# Editing a minibinder against alkB 4

The target was alpha-ketoglutarate-dependent dioxygenase alkB 4, from Tetrapoda.

Target sequence, possibly a single domain: MVRLMDRDPWKLSQSGRRKQDYGPKVNFRKQKLKMADFRGLPSFSREVVQRMGLYPGLEGFQPVEQCNLDYSPERGSAIDPHLDDAWLWGERLVSLNLLSPTVVSMCREAPGSLLLSSAPAAGPEAYADCLIAPSRSVLCQEVEVAIPVPCRSLLVLAGAARHQWTHAIHRRHIEARRVCATFRELSAEFCPGGRQQEVGHELLQIALSFQGRPV

Starting minibinder: MSDDDKGYEITKVKAVVSPSGDDGLALTSTLYDENGKEKMKTILILFDPPDPDKFNLEVKVKR

Predicted starting complex, target first:
């Protein structure tokens, strides 16, 4: 996959990243979009996109947008804490991690508490559906959640993780070239029954033709 | 508080098949409040799973 990405030019992006975009041209502030030069997701993503729906949390997931991001320690690559747009993009944010592992760091500013377990789970046999394990309460604002993300993995952020917890990758967690493909589905406004369902239908038909080149 | 206070929770592990047909894992990690309400959940799907002991969700208390 990365060899196929490297056949197309990379554009400079924020925070030392390079990017390749597959999606409509969007003004999030004005809530306007144009199909413009968008001709679909890249053909090299067809298999992974078509198989995503087989995985837990991705039932019925049909992405309309893909962004390839290239991180390098030499460029000081990082991504600052943020929440993704919720006008255009739906409930699930999906990121395929390639080349090197990283850590996704998550923080929450909104009030709330957590019960923290005093011991890590180790392997599949260590998992338990027990909410009364030994623990202590902390405030959500006092914590940072670190998600280790290995090579050839797919991270799914939905619900609170998508809407209430900012996500970031700190510069120190980019130790070698890291490449990701991020995938976004449409929000309810653009789905059947939504106010912009016709635009959403057109976007989905274009995206899933898989005839795109970076825009 | 103690230095480097950490908490972990992985509530579910499920076997999956990678796009290439190899064995993989889906890890669902959930954090709860004291009333049992979900505060955060993430799903990490491993297409080339290393040793599962290396994939603990870590919650670090800020200093």
């Amino acid at each position: 996959m990365v060899r196929l990405m490297d056949r197309d030019p990379w554009k400079l992006s924020q925070s030392g990243r390079r990017k390749q975009d597959y999606g409509p041209k969007v003004n999030f502030r004005k809530q306007k979009l144009k199909m413009a030069d968008f001709r679909g997701l890249p053909s090299f993503s067809r298999e992974v996109v078509q198989r995503m729906g087989l995985y837990p949390g991705l039932e019925g997931f049909q992405p309309v947008e893909q962004c390839n991001l290239d991180y390098s320690p030499e460029r000081g690559s990082a991504i600052d804490p943020h929440l993704d747009d919720a006008w255009l993009w739906g409930e699930r944010l999906v990121s395929l991690n390639l080349l090197s592992p990283t850590v996704v760091s998550m923080c929450r500013e909104a009030p709330g508490s957590l019960l923290l377990s005093s011991a890590p789970a180790a392997g599949p046999e260590a998992y338990a559906d027990c909410l009364i394990a030994p623990s202590r309460s902390v405030l959500c604002q006092e914590v940072e959640v670190a998600i280790p993300v290995p090579c050839r993995s797919l991270l799914v952020l939905a619900g609170a993780a998508r809407h209430q917890w900012t996500h970031a990758i700190h510069r120190r967690h980019i130790e070698a070239r890291r490449v990701c493909a991020t995938f976004r589905e449409l929000s309810a406004e653009f789905c059947p029954g939504g106010r912009q369902q016709e635009v959403g239908h057109e976007l989905l038909q274009i995206a899933l033709s898989f005839q795109g080149r970076p825009v | 508080m103690s230095d480097d206070d950490k908490g972990y929770e992985i509530t579910k592990v499920k076997a999956v098949v990678s796009p290439s047909g190899d064995d993989g894992l889906a890890l669902t990690s959930t954090l709860y409040d004291e009333n049992g309400k979900e505060k955060m959940k993430t799903i990490l799907i491993l297409f080339d799973p290393p040793d599962p002991d290396k994939f603990n969700l870590e919650v670090k208390v800020k200093r």

Nothing here was measured: every structure and every effect on binding was a model's prediction.

## Trial 1: E58->M

After E58->M, predicted affinity for the target was about unchanged. On the binder's fifth strand, either residue made a backbone hydrogen bond with the target's A146, a bond that needs no particular side chain. The starting design remained the current lead.

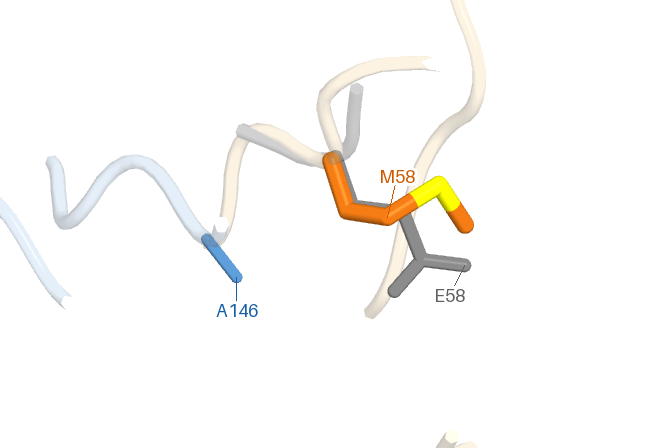
E58->M beside the target's A146, with the old side chain gray, the new one orange and target residues blue. In every panel, a dashed line is a polar contact in that particular model; the description keeps to bonds found in a majority of the models.

## Trial 2: K6->N and K62->L

Together, K6->N and K62->L raised a flag for a possible large affinity loss. Loop position 6 had no steady contact either way. On the fifth strand, leucine kept lysine's contacts with the target's E142 and V143 and added E144, but the binder shifted. Removing a positive charge beside those glutamates may have hurt, though neither edit was tested alone.

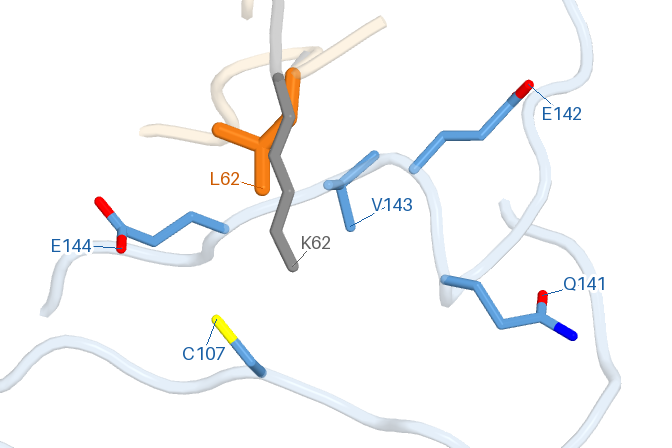
K62->L with the target's C107 and Q141 through E144.

## Trial 3: V13->E

With V13->E, the binder's computed affinity held roughly steady. This loop position gained a contact with the target's P56, while the binder's Y8 let go of the target's S117 and A119. Perhaps the changes offset each other. The edit was not kept.

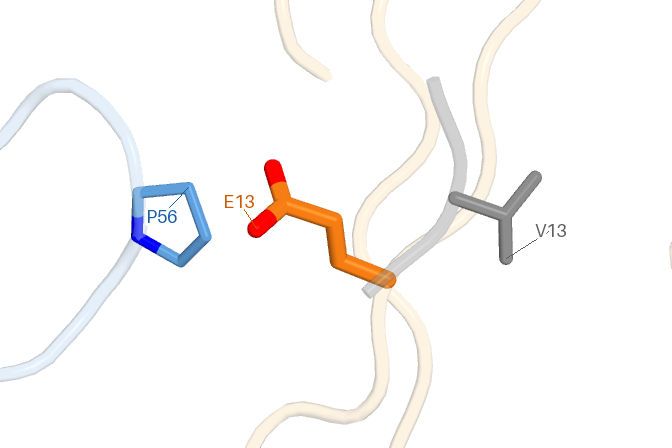
V13->E near the target's P56, with the old binder laid onto the new pose.

## Trial 4: L57->F and K62->E

L57->F and K62->E probably left the binder holding on far less tightly, according to the model. Loop residue L57 had rested against the target's V145 and I147, and K62 against its E142 and V143. The variant could not be placed reliably, so crowding by the ring and repulsion between acids were only guesses.

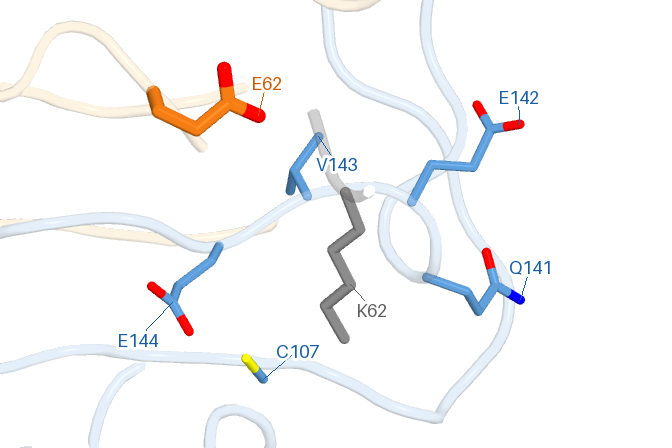
K62->E laid onto the earlier pose, near the target's C107 and Q141 through E144.

## Trial 5: V59->E

The prediction for V59->E read: probably a much worse binder. From the fifth strand, valine had nestled among the target's L116, V143 and V145. Glutamate held no steady contact, and the binder moved. The likely reason was the cost of burying a charge in that greasy patch.

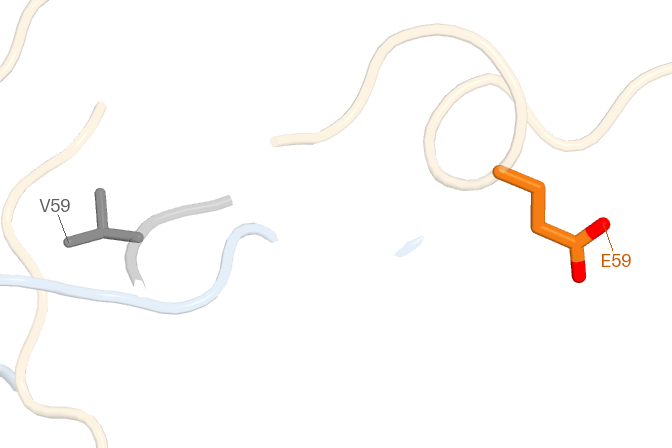
V59->E, with the old binder laid onto the new pose and no target residue near enough to draw.

## Trial 6: G7->Y and D33->H

Predicted affinity after G7->Y and D33->H was reduced. Both loop positions only grazed the target before and after, 7 near its S117 and 33 along its S113 to L115. Elsewhere, the binder's Y8 and K39 lost hydrogen bonds to the target's S117 and W165, respectively. The harm may have been indirect, through altered loop shapes.

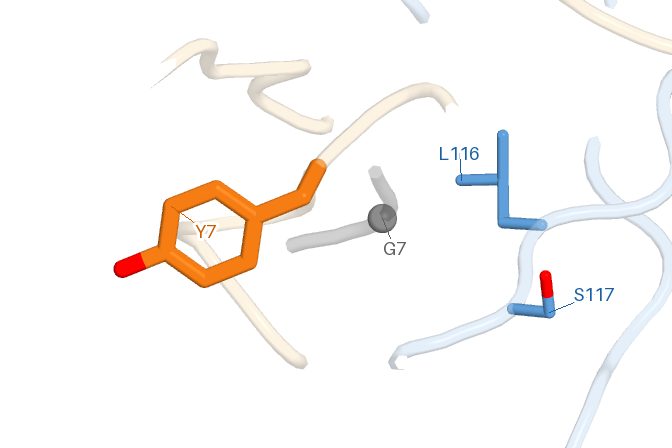
G7->Y beside the target's L116 and S117.

## Trial 7: N56->Q

The model flagged N56->Q as a possible affinity gain. Glutamine lengthened this loop side chain by one carbon and, like asparagine, only brushed the target's P148. Some contacts elsewhere disappeared, so the contacts did not explain the gain. This variant became the current lead.

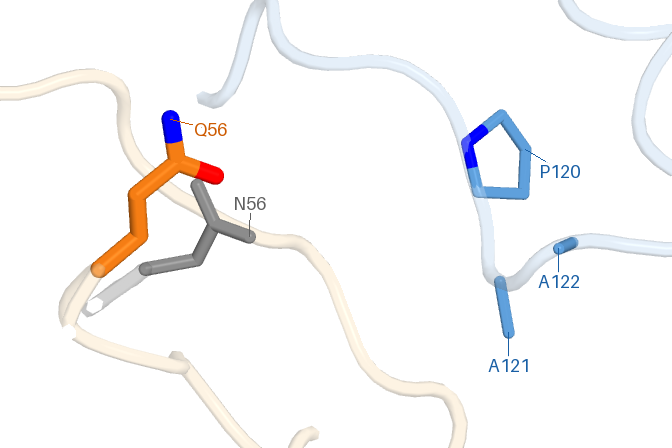
N56->Q with the target's P120, A121 and A122.

## Trial 8: E58->W

When the current lead was modified through E58->W, its computed affinity fell. Tryptophan kept the backbone bond to the target's A146 and leaned on its P148, while the binder's D5 gained a salt bridge to the target's R172. Those additions did not account for a loss. Since methionine had been tolerated, the ring's bulk was a likelier cause than the missing charge.

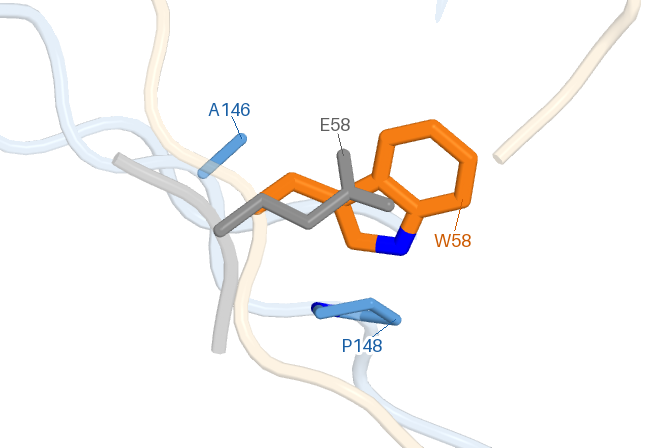
E58->W beside the target's A146 and P148.

## Trial 9: E34->F and V59->M

E34->F and V59->M were predicted to leave the binder attached much less tightly. In its loop, phenylalanine gave up glutamate's hydrogen bond to the target's S113, and nearby binder residues L31 and Y32 came away from the target's L114 and L115. Methionine still met the target's L116 and V143 and also reached V145. That cast suspicion on position 34, without isolating it.

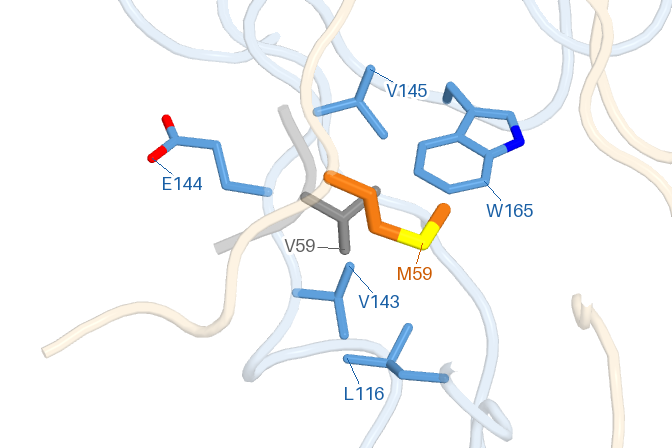
V59->M among the target's L116, V143, E144, V145 and W165.

## Trial 10: E34->F and F47->E

For E34->F with F47->E, the computed verdict was probably a far worse binder. Position 34 traded its bond to the target's S113 for a backbone bond to its Y127. Loop residue F47 had lain against the target's Y55, L96 and R152 through L154, bonding to R152's backbone. Glutamate offered only a salt bridge to R152, while the binder's D48 lost its own. That looked a poor exchange, though either edit could have contributed.

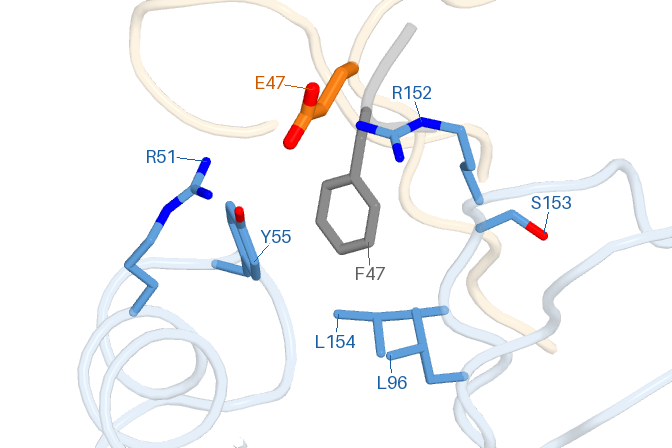
F47->E among the target's R51, Y55, L96 and R152 through L154.

## Trial 11: D22->L and L46->R

Expected affinity after D22->L and L46->R was sharply reduced. Loop residue D22 had formed a salt bridge with the target's R51, and L46, on the fourth strand, had touched its P150. Each swap plausibly spoiled a chemical match, but no trustworthy arrangement of the complex emerged to show how.

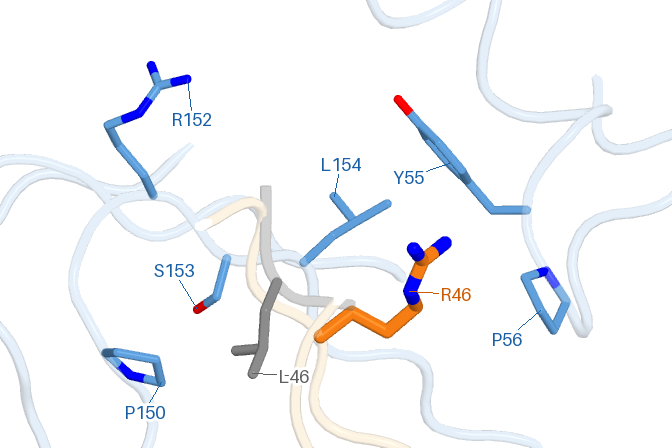
L46->R laid onto the earlier pose, near the target's Y55, P56, P150 and R152 through L154.

## Trial 12: E9->Y

E9->Y was flagged as possibly making no difference to predicted affinity. On the first strand, a salt bridge to the target's R136 gave way to a ring contact with its V145. Contacts elsewhere came and went, perhaps balancing out. The current lead stayed as it was.

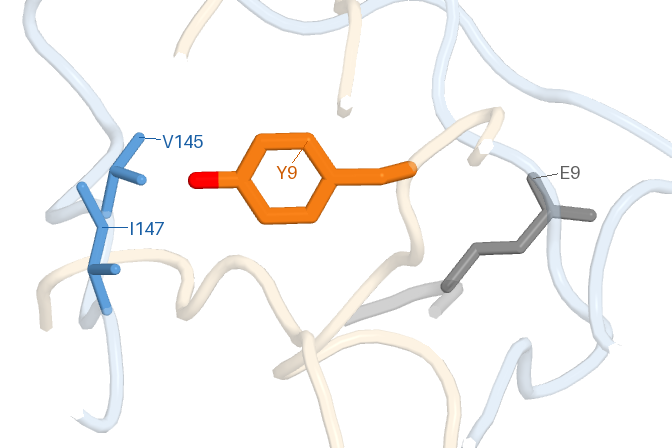
E9->Y near the target's V145 and I147, with the old binder laid onto the new pose.

## Trial 13: L31->F and K41->E

With L31->F and K41->E, modelled affinity fell steeply. L31, on the third strand, had pressed against the target's L114, while K41, on the fourth, had skimmed its A158 and A161. The variant's placement was too uncertain to tell whether the larger ring or the reversed charge mattered.

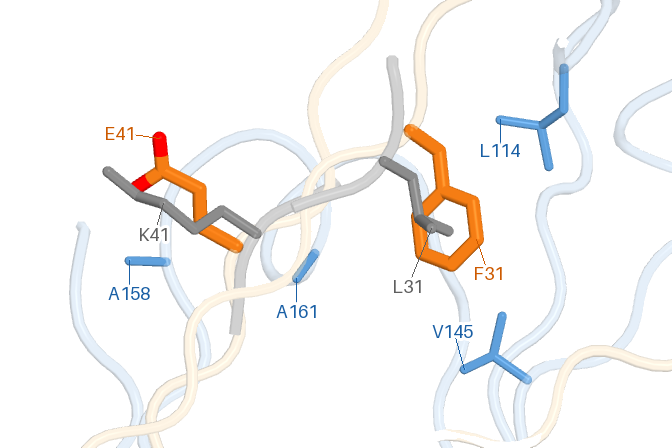
L31->F and K41->E with the target's L114, V145, A158 and A161.

## Trial 14: V61->M

By the model's estimate, V61->M probably left binding about as tight. On the fifth strand, methionine kept valine's contact with the target's V138 and extended to E142 and V143. There seemed to be room for a longer side chain but little reward, and the edit was not carried forward.

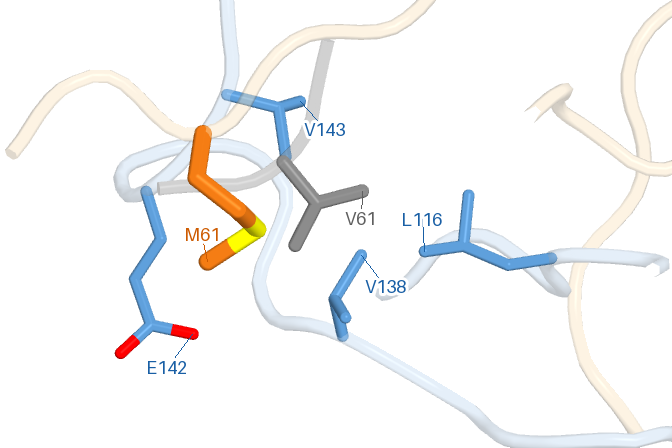
V61->M among the target's L116, V138, E142 and V143.

## Trial 15: S20->A and F55->V

The prediction for S20->A with F55->V read: probably a better binder. On the second strand, alanine settled against the target's Y55, which serine had only grazed. In the loop, valine kept phenylalanine's contacts with the target's P148 and P150. Small nonpolar groups may have suited both surfaces, but the credit belonged to the pair. Both joined the current lead.

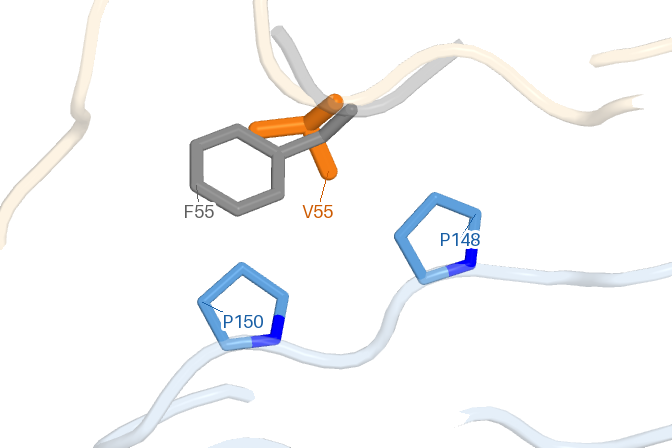
F55->V beside the target's P148 and P150.

## Trial 16: E58->D and K62->R

Predicted affinity after E58->D and K62->R was essentially unchanged. These fifth-strand swaps preserved their charges and their backbone bonds to the target's A146 and E142. Arginine lost lysine's snug fit against E142, while the binder's K60 gained a salt bridge to the target's E144, perhaps compensating. Neither edit was kept.

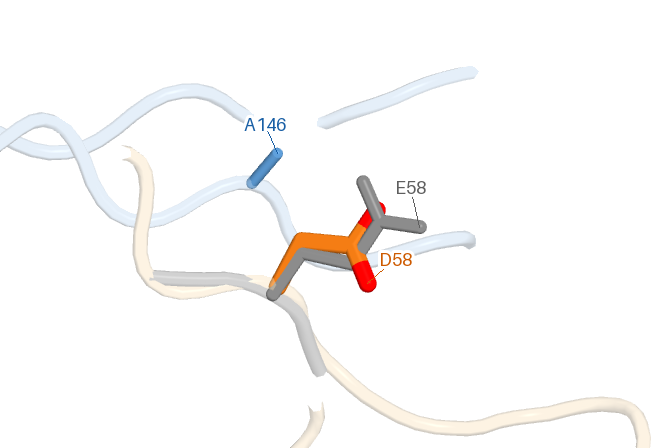
E58->D beside the target's A146.

## The design with S20->A, F55->V and N56->Q

The best design overall carried these three edits and was predicted to bind far better than the start, with a confidently modelled interface.

Its sequence: MSDDDKGYEITKVKAVVSPAGDDGLALTSTLYDENGKEKMKTILILFDPPDPDKVQLEVKVKR

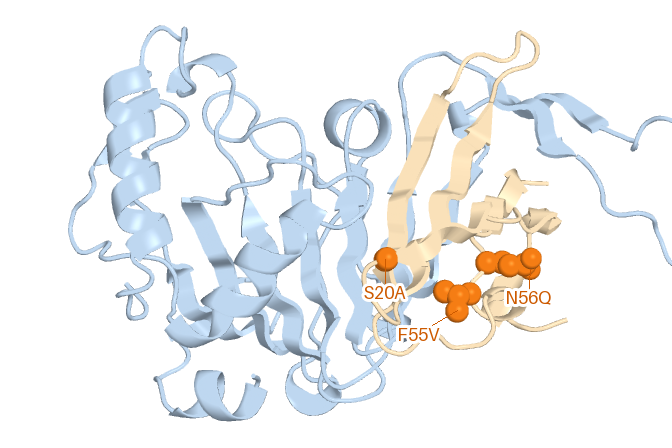
The final complex, with the target pale blue, the binder pale orange and side chains that differ from the start as orange spheres.

So what did this target want? The predictions favored strands paired backbone to backbone: binder positions 43, 45 and 47 with the target's V156, L154 and R152; positions 58, 60 and 62 with its A146, E144 and E142; and position 32 with its L115.

Around that frame, they favored nonpolar side chains. The clearest case was binder position 59, where glutamate alone was very costly. The binder's aromatic F47, its leucines at 31, 46 and 57, and its hydrogen-bonding E34 also looked worth keeping, though they were changed only in paired edits. The same caution applied to a positive charge at 62, and to alanine at 20 with valine at 55. Glutamine was preferred to asparagine at 56. The binder's M40, L44 and I45 supplied further nonpolar contacts but were never varied.

The predictions argued against putting charges on the target's greasy patches, against tryptophan at binder position 58, and against assuming that a bigger side chain with more contacts would bind more tightly.